# Interface edits in a nanobody against a Paenibacillus glutaredoxin domain

## The starting interface

The starting design is a 126-residue nanobody (VHH), modelled with all three CDRs against a glutaredoxin domain-containing protein from Paenibacillus. The target sequence may be one domain of that protein.

Target: MLNEVLIYTKSNCIFCQKIKEWMGENKINFTDIDITNINDLKLLREIKGVPYTIIKRSGKETVICGFNPNKLRETLL

Starting nanobody: QVQLQESGGGLVAAGGSLRLSCAASGNISSILSMGWYRQAPGKERELVASIDFDDITYYADSVKGRFTISRDNAKNTVYLAMASLKPEDTAVYYCAASESGFDDFAIKDESLWDYWGQGTQVTVSS

Folding the sequences together gives this model.
């Protein structure tokens, strides 16, 4: 089963670029959602910083705040 | 495991300068950000300055123009050069490090920093 990976990002964000490069290098499909287009105030308060990654797999959800290669590897690989 | 060791604190007269150092050791290859927090007596700990691996910096408004954060990757050390010190800068200064890289609005959240030093006292006298 494929993981569902959502990454909340913004423009001019170096670590947002680095996490997307990391995903491509590891052949992980993801959806990039720009936080400037979000109108959900509850979600915006939950996003403590970008990149903000939500990984959904088989009824399980993992949230990774920031670009953390060690945690991404543990979760996705 | 990462260990952080601060040095360079002490007593200094108002208007003076100090340079704090934070040496990182252990499994430091995963560290993407380092910073300095301070805690004055009776106050909450606050972020003073931070620097990431691309040398992008943040400074609290209260220290802008007076403090400079820098790093020496060869020595795995981050510095805080403090100039024009004021009595209100008196605090314990803590080095912090994170395995995560963030945009600038997240770095103020203490829970996102993975490793902390023991602190070094800075006392600025009138």
């Amino acid at each position: 089963m494929l993981n569902e990976v959502l990454i909340y990002t913004k423009s001019n964000c170096i670590f947002c670029q680095k996490i997307k490069e990391w995903m491509g290098e590891n052949k992980i499909n993801f959806t990039d959602i720009d936080i400037t287009n979000i109108n959900d105030l509850k979600l915006l308060r939950e996003i403590k910083g970008v990149p903000y990654t939500i990984i959904k797999r088989s009824g399980k959800e993992t949230v990774i705040c920031g670009f953390n290669p060690n945690k991404l590897r543990e979760t996705l690989l | 495991q990462v260990q952080l060791q601060e040095s360079g604190g002490g007593l200094v007269a108002a208007g003076g300068s100090l340079r704090l150092s934070c040496a990182a050791s252990g499994n430091i290859s995963s560290i993407l950000s380092m910073g300095w927090y301070r805690q004055a007596p009776g106050k909450e700990r606050e972020l003073v300055a931070s620097i990431d691996f691309d040398d992008i910096t943040y400074y609290a408004d209260s220290v802008k123009g007076r403090f400079t954060i820098s790093r020496d990757n060869a020595k795995n050390t981050v510095y805080l050069a403090m100039a024009s010190l004021k009595p209100e800068d008196t605090a314990v200064y803590y080095c912090a490090a994170s395995e995560s890289g963030f945009d600038d609005f997240a770095i103020k959240d203490e829970s996102l920093w993975d490793y902390w030093g023991q602190g070094t006292q800075v006392t600025v006298s009138s």

Numbering is sequential along each chain and follows no antibody scheme. Every structure and binding outcome here comes from computation, not experiment.

Binder L32 in CDR1 rests on target F15 and F67. In CDR2, D52, F53 and I56 cover the target's helical residues I14, F15 and K18. CDR3 lies along target loops: S100 and G101 hydrogen-bond to N68 and F67, respectively, while F102 and L112 lean on the strand residue C65. Binder D103 and D104 form salt bridges with target K10, D103 also bonds to the V50 backbone, and F105 and A106 sit against G49.

A script chooses the edits, and each candidate is built on and compared with the incumbent, the best design so far. All edits are to the binder.

## CDR3 and its neighbors at target K10, V50, F67 and N68

S100P+D103V+A106P ranks worse than the starting design. The edits remove the hydroxyl at 100 beside target N68 and the carboxylate paired with target K10. Proline at 100 and 106 may also constrain the loop. The candidate has no reliable pose, so explanations are inferences from the incumbent's contacts.

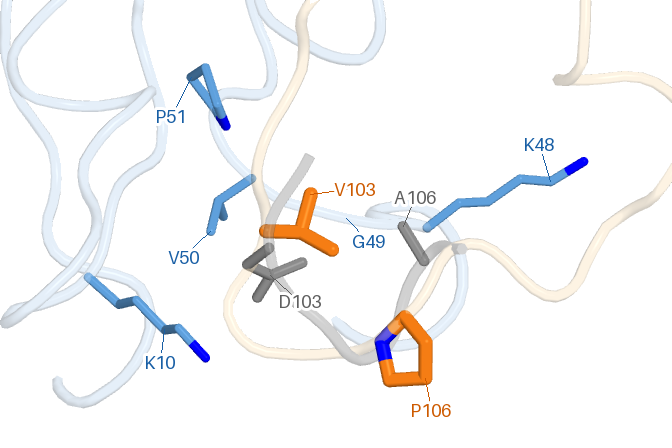
D103V and A106P, laid onto the earlier design's pose, near target K10, G49 and V50, with old side chains gray, new ones orange and target residues blue. Throughout, dashed lines are the polar contacts of just the one model drawn; the text follows the consensus of the predictions, so the two can differ.

With L32N+E99G+S100A, computed binding goes down and the placement becomes uncertain. Asparagine puts a polar group where leucine meets the rings of target F15 and F67, and alanine has no hydroxyl to offer target N68. Binder E99 only grazes the target, though glycine there could loosen CDR3.

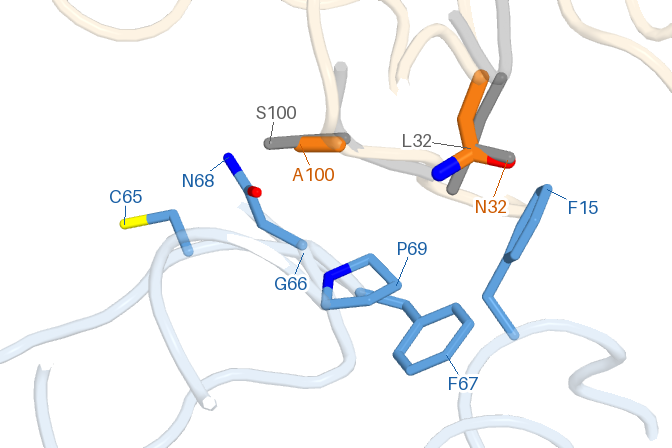
S100A and L32N near target F15, F67 and N68.

S100M+D103N+L112Y is disfavored by the calculation, and no dependable pose emerges. Asparagine keeps roughly the shape of aspartate but cannot form its salt bridge with target K10. Methionine replaces a small polar residue, and tyrosine adds bulk beside target C65, so charge is only one possible cause.

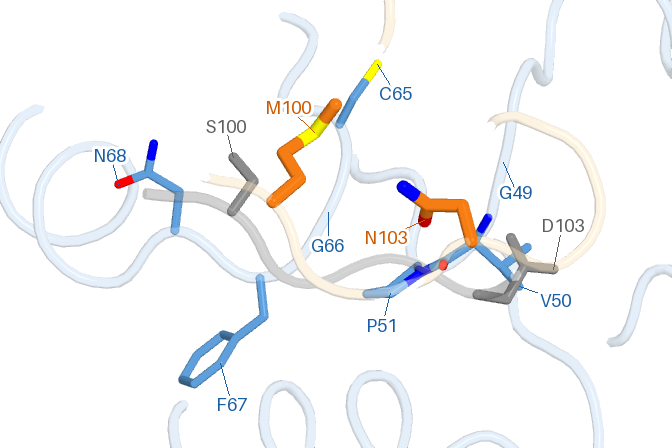
D103N and S100M near target V50, C65 and N68.

G101L+E110S scores below the incumbent. Binder G101 bonds to target F67 through the backbone, which leucine could in principle still do, and E110 has no persistent target contact. With the new pose unresolved, the contacts neither explain the decline nor show which edit causes it.

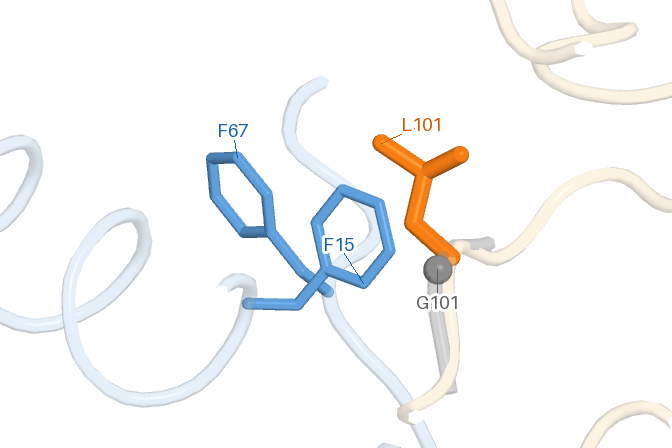
G101L beside target F15 and F67.

D54E+S100D is expected to reduce affinity. The first edit lengthens an acidic side chain at the fringe of target I14 and K18. The second puts a charge on the hydrogen-bond partner of target N68, where shedding water could be costly. The model cannot place this candidate with confidence.

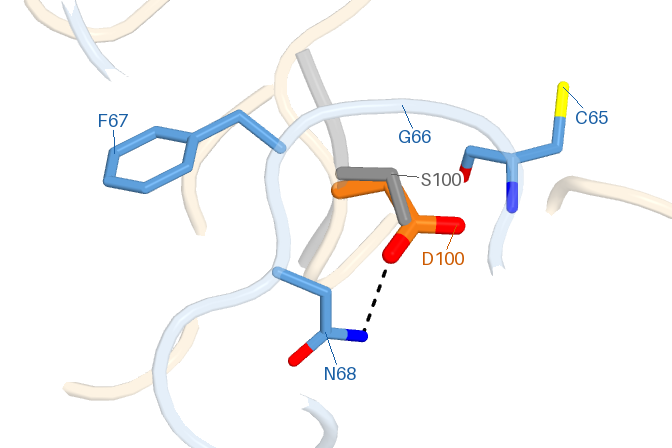
S100D near target C65, G66, F67 and N68.

For G101R+D103M, computed binding falls, again without a settled pose. Methionine gives up the attraction to target K10, while arginine brings a long, positive side chain near target F67. Both shift the loop's charge in a direction that may suit this lysine-bearing surface poorly.

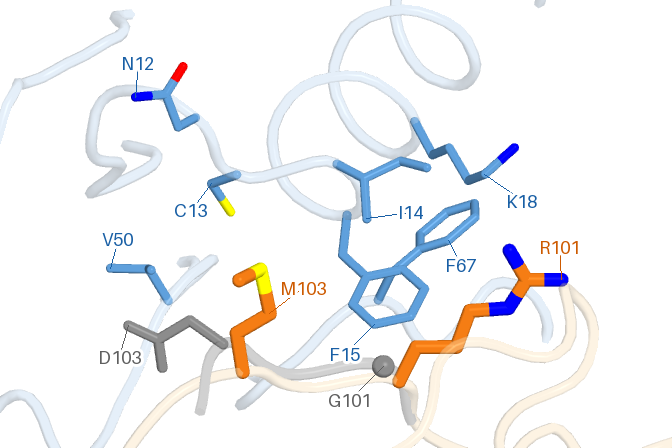
D103M and G101R near target F15, K18, V50 and F67.

D54I+S100W+D103Y ranks below the incumbent. Isoleucine changes a marginal contact, but the two large rings replace compact residues that bond to target N68, K10 and V50. Crowding and lost polar pairing are plausible, although the pose is too uncertain to confirm either.

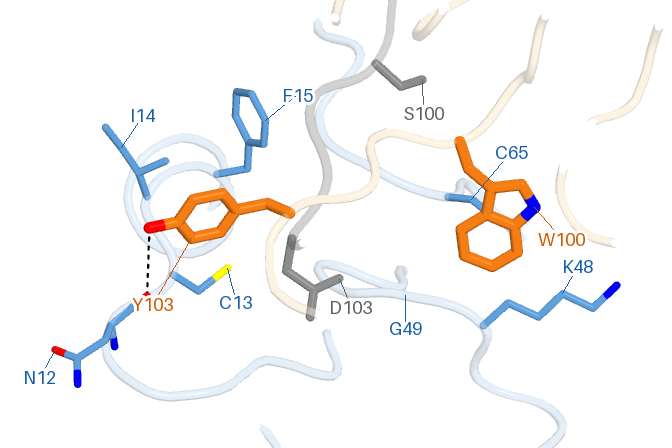
D103Y and S100W near target F15, K48, G49 and C65.

The calculation disfavors S30N+D103W and yields no trustworthy placement. Binder S30 merely brushes target N70, whereas D103 both packs against and bonds to target K10 and V50. The bulky, uncharged tryptophan is therefore the likelier cause, though it is not tested alone.

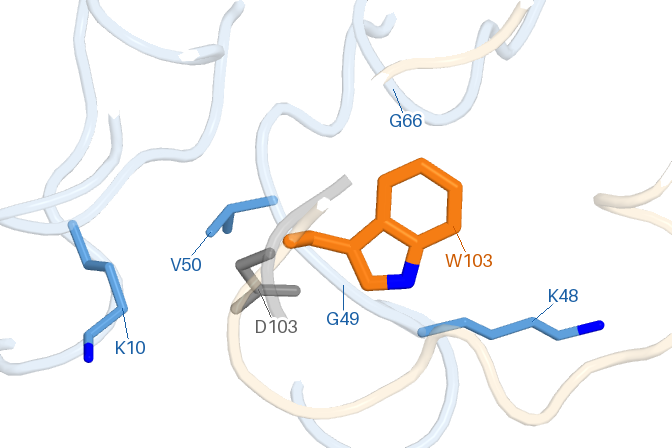
D103W near target K10, G49 and V50.

L32A+E99D+D103T scores lower than the incumbent, and its pose is unclear. Alanine offers less surface to target F15 and F67, and aspartate shortens the peripheral side chain at 99. Threonine is small and polar but neutral, so the salt bridge to target K10 is again forfeited.

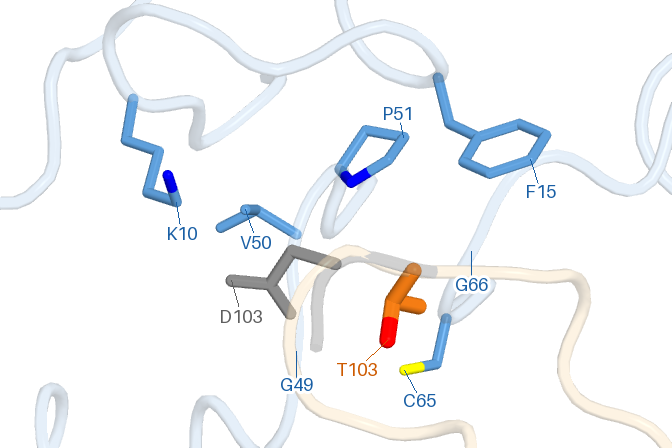
D103T near target K10, G49, V50 and P51.

## The target's F15 patch and the loops around K48 and C65

F53W+E99Q+L112I is expected to weaken binding. Tryptophan enlarges the ring against target F15 and K18, glutamine removes a charge, and isoleucine moves the branch point of the side chain on target C65. The changes are fairly conservative, and without a credible pose the contacts offer no clear explanation.

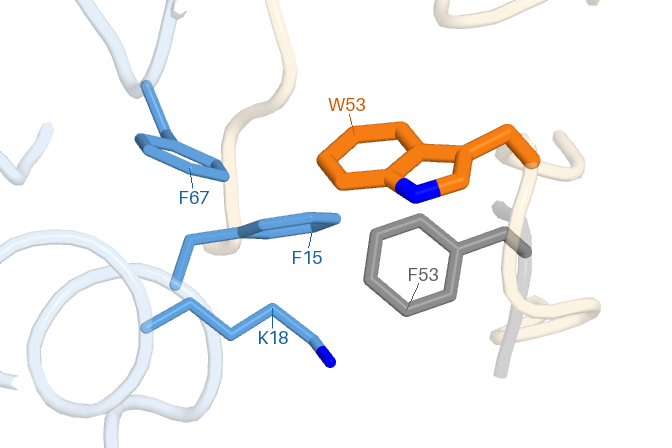
F53W near target F15, K18 and F67.

Computed binding goes down for S30R+G101N+F105L, which also lacks a firm placement. Arginine adds charge near target N70, and leucine replaces the ring lying on target K48 and G49. Asparagine at 101 may be too polar for the neighborhood of target F67. The starting design remains the incumbent.

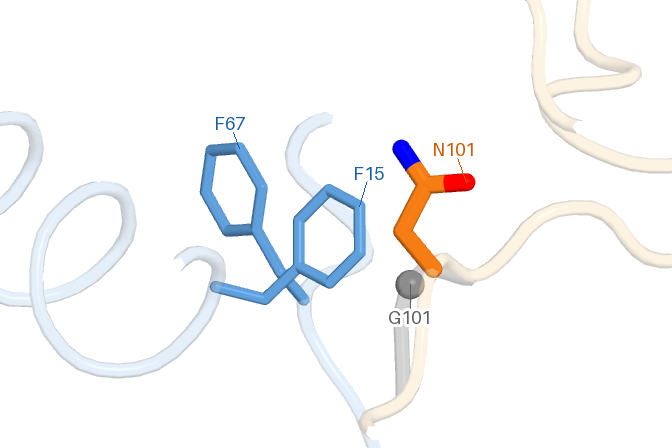
G101N beside target F15 and F67.

F102W+F105Q+A106G ranks better and becomes the incumbent. Binder F102 lies on target C65 and G66, whereas W102 only skims F15, V50 and G66. Positions 105 and 106 lose their steady contacts around target K48 and G49. These thinner contacts do not explain the gain. The loop may settle more easily with glycine at 106, but no edit can be credited alone.

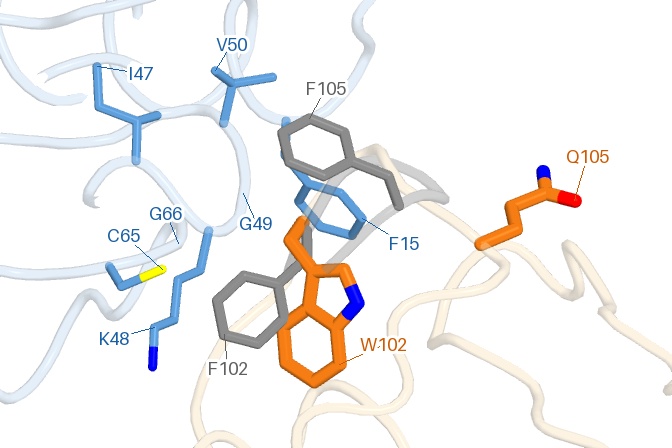
F102W and F105Q near target F15, K48, G49, C65 and G66.

D54F+S98A+G101L is favored by the calculation and is carried forward. In the incumbent, binder D54 has come to form a salt bridge with target K18, and F54 trades it for packing on F15 and K18. Binder L101 keeps the backbone bond to target F67 and adds side-chain contact with F15 and F67. Position 98 has no steady contact before or after. Elsewhere, binder D109 and S111 engage target K48, and L32 leaves F67.

Better nonpolar coverage of the target's aromatic patch is a reasonable inference. However, G101L also appears in the disfavored pairing with E110S, so any benefit depends on the surrounding sequence.

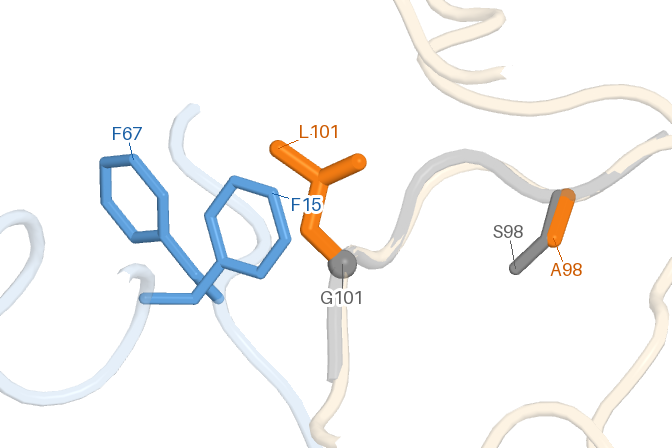
G101L and S98A, with target F15 and F67.

S30G+I107V scores far above the incumbent and replaces it. Position 30 only brushes target N70 as either residue, and neither I107 nor V107 holds a steady contact. The visible change lies elsewhere: binder W102 gains a hydrogen bond to the backbone of target C65, while S100 loses one to the same backbone. That exchange hardly explains so large a gain, which may reflect an indirect effect on loop conformation.

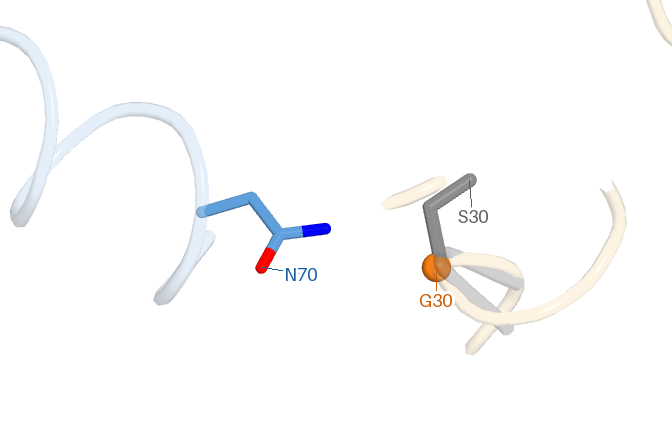
S30G beside target N70.

E99S+D103F+L112F ranks far worse, with no convincing pose. Serine shortens a residue at the edge of the interface. Phenylalanine at 103 removes the salt bridge to target K10, and at 112 it replaces a leucine that now lies on both target K48 and C65. The result fits the earlier candidates that lose D103 or L112.

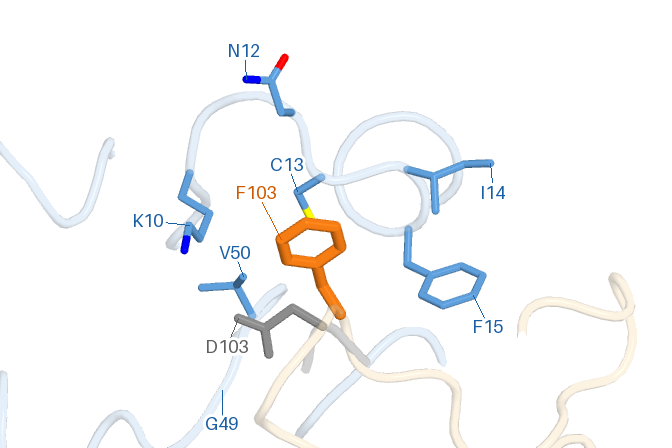
D103F near target K10, F15, G49 and V50.

L32N+F54D+Q105F is expected to reduce affinity greatly, and the incumbent stands. By now, binder L32 rests on target P69, and Q105 lies against K48 while hydrogen-bonding to the backbones of I47 and K48. Phenylalanine at 105 has no amide for such bonding, and the other edits put polar groups in place of nonpolar packing on target P69 and F15. The pose is uncertain, and any of the three may contribute.

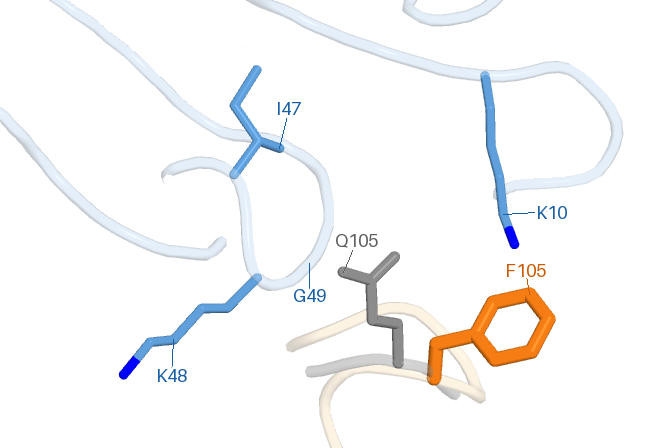
Q105F near target K10, I47, K48 and G49.

## The interface as a whole

The best design carries S30G+D54F+S98A+G101L+F102W+F105Q+A106G+I107V. It ranks far better than the start, and its interface is predicted with confidence.

Final nanobody: QVQLQESGGGLVAAGGSLRLSCAASGNISGILSMGWYRQAPGKERELVASIDFFDITYYADSVKGRFTISRDNAKNTVYLAMASLKPEDTAVYYCAAAESLWDDQGVKDESLWDYWGQGTQVTVSS

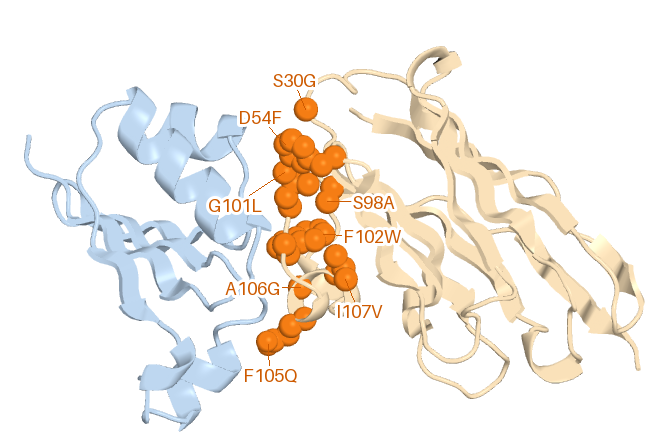
The whole final complex, with the target pale blue, the binder pale orange and side chains that differ from the start as orange spheres.

The predictions favor nonpolar cover over the target's aromatic patch and fitted polar contacts along its loops. Binder F54, I56 and L101 gather around target F15, alongside D52, and L101 also packs on and backbone-bonds to F67. Binder L32 covers target P69. The large ring of W102 lies on target C65 and G66, with a hydrogen bond to the C65 backbone, and L112 spans C65 and K48.

Among the polar positions, the calculations favor aspartate at 103, facing target K10 and V50, and a small hydroxyl at 100 for target N68. In the final loop, glutamine at 105 suits the backbone of target I47 and K48, while binder D109 and S111 also meet K48. Small residues at 30, 98, 106 and 107 accompany the predicted gains without firm contacts of their own.

Every candidate that replaces D103, S100, L32, L112 or the lightly contacting E99 ranks worse, as do those with arginine or asparagine at 101. Because edits always come in groups, these are patterns and not isolated effects. The predictions favor avoiding such changes, above all any that remove the charge at 103 or put polar side chains in place of the packing on target F15, F67 and P69.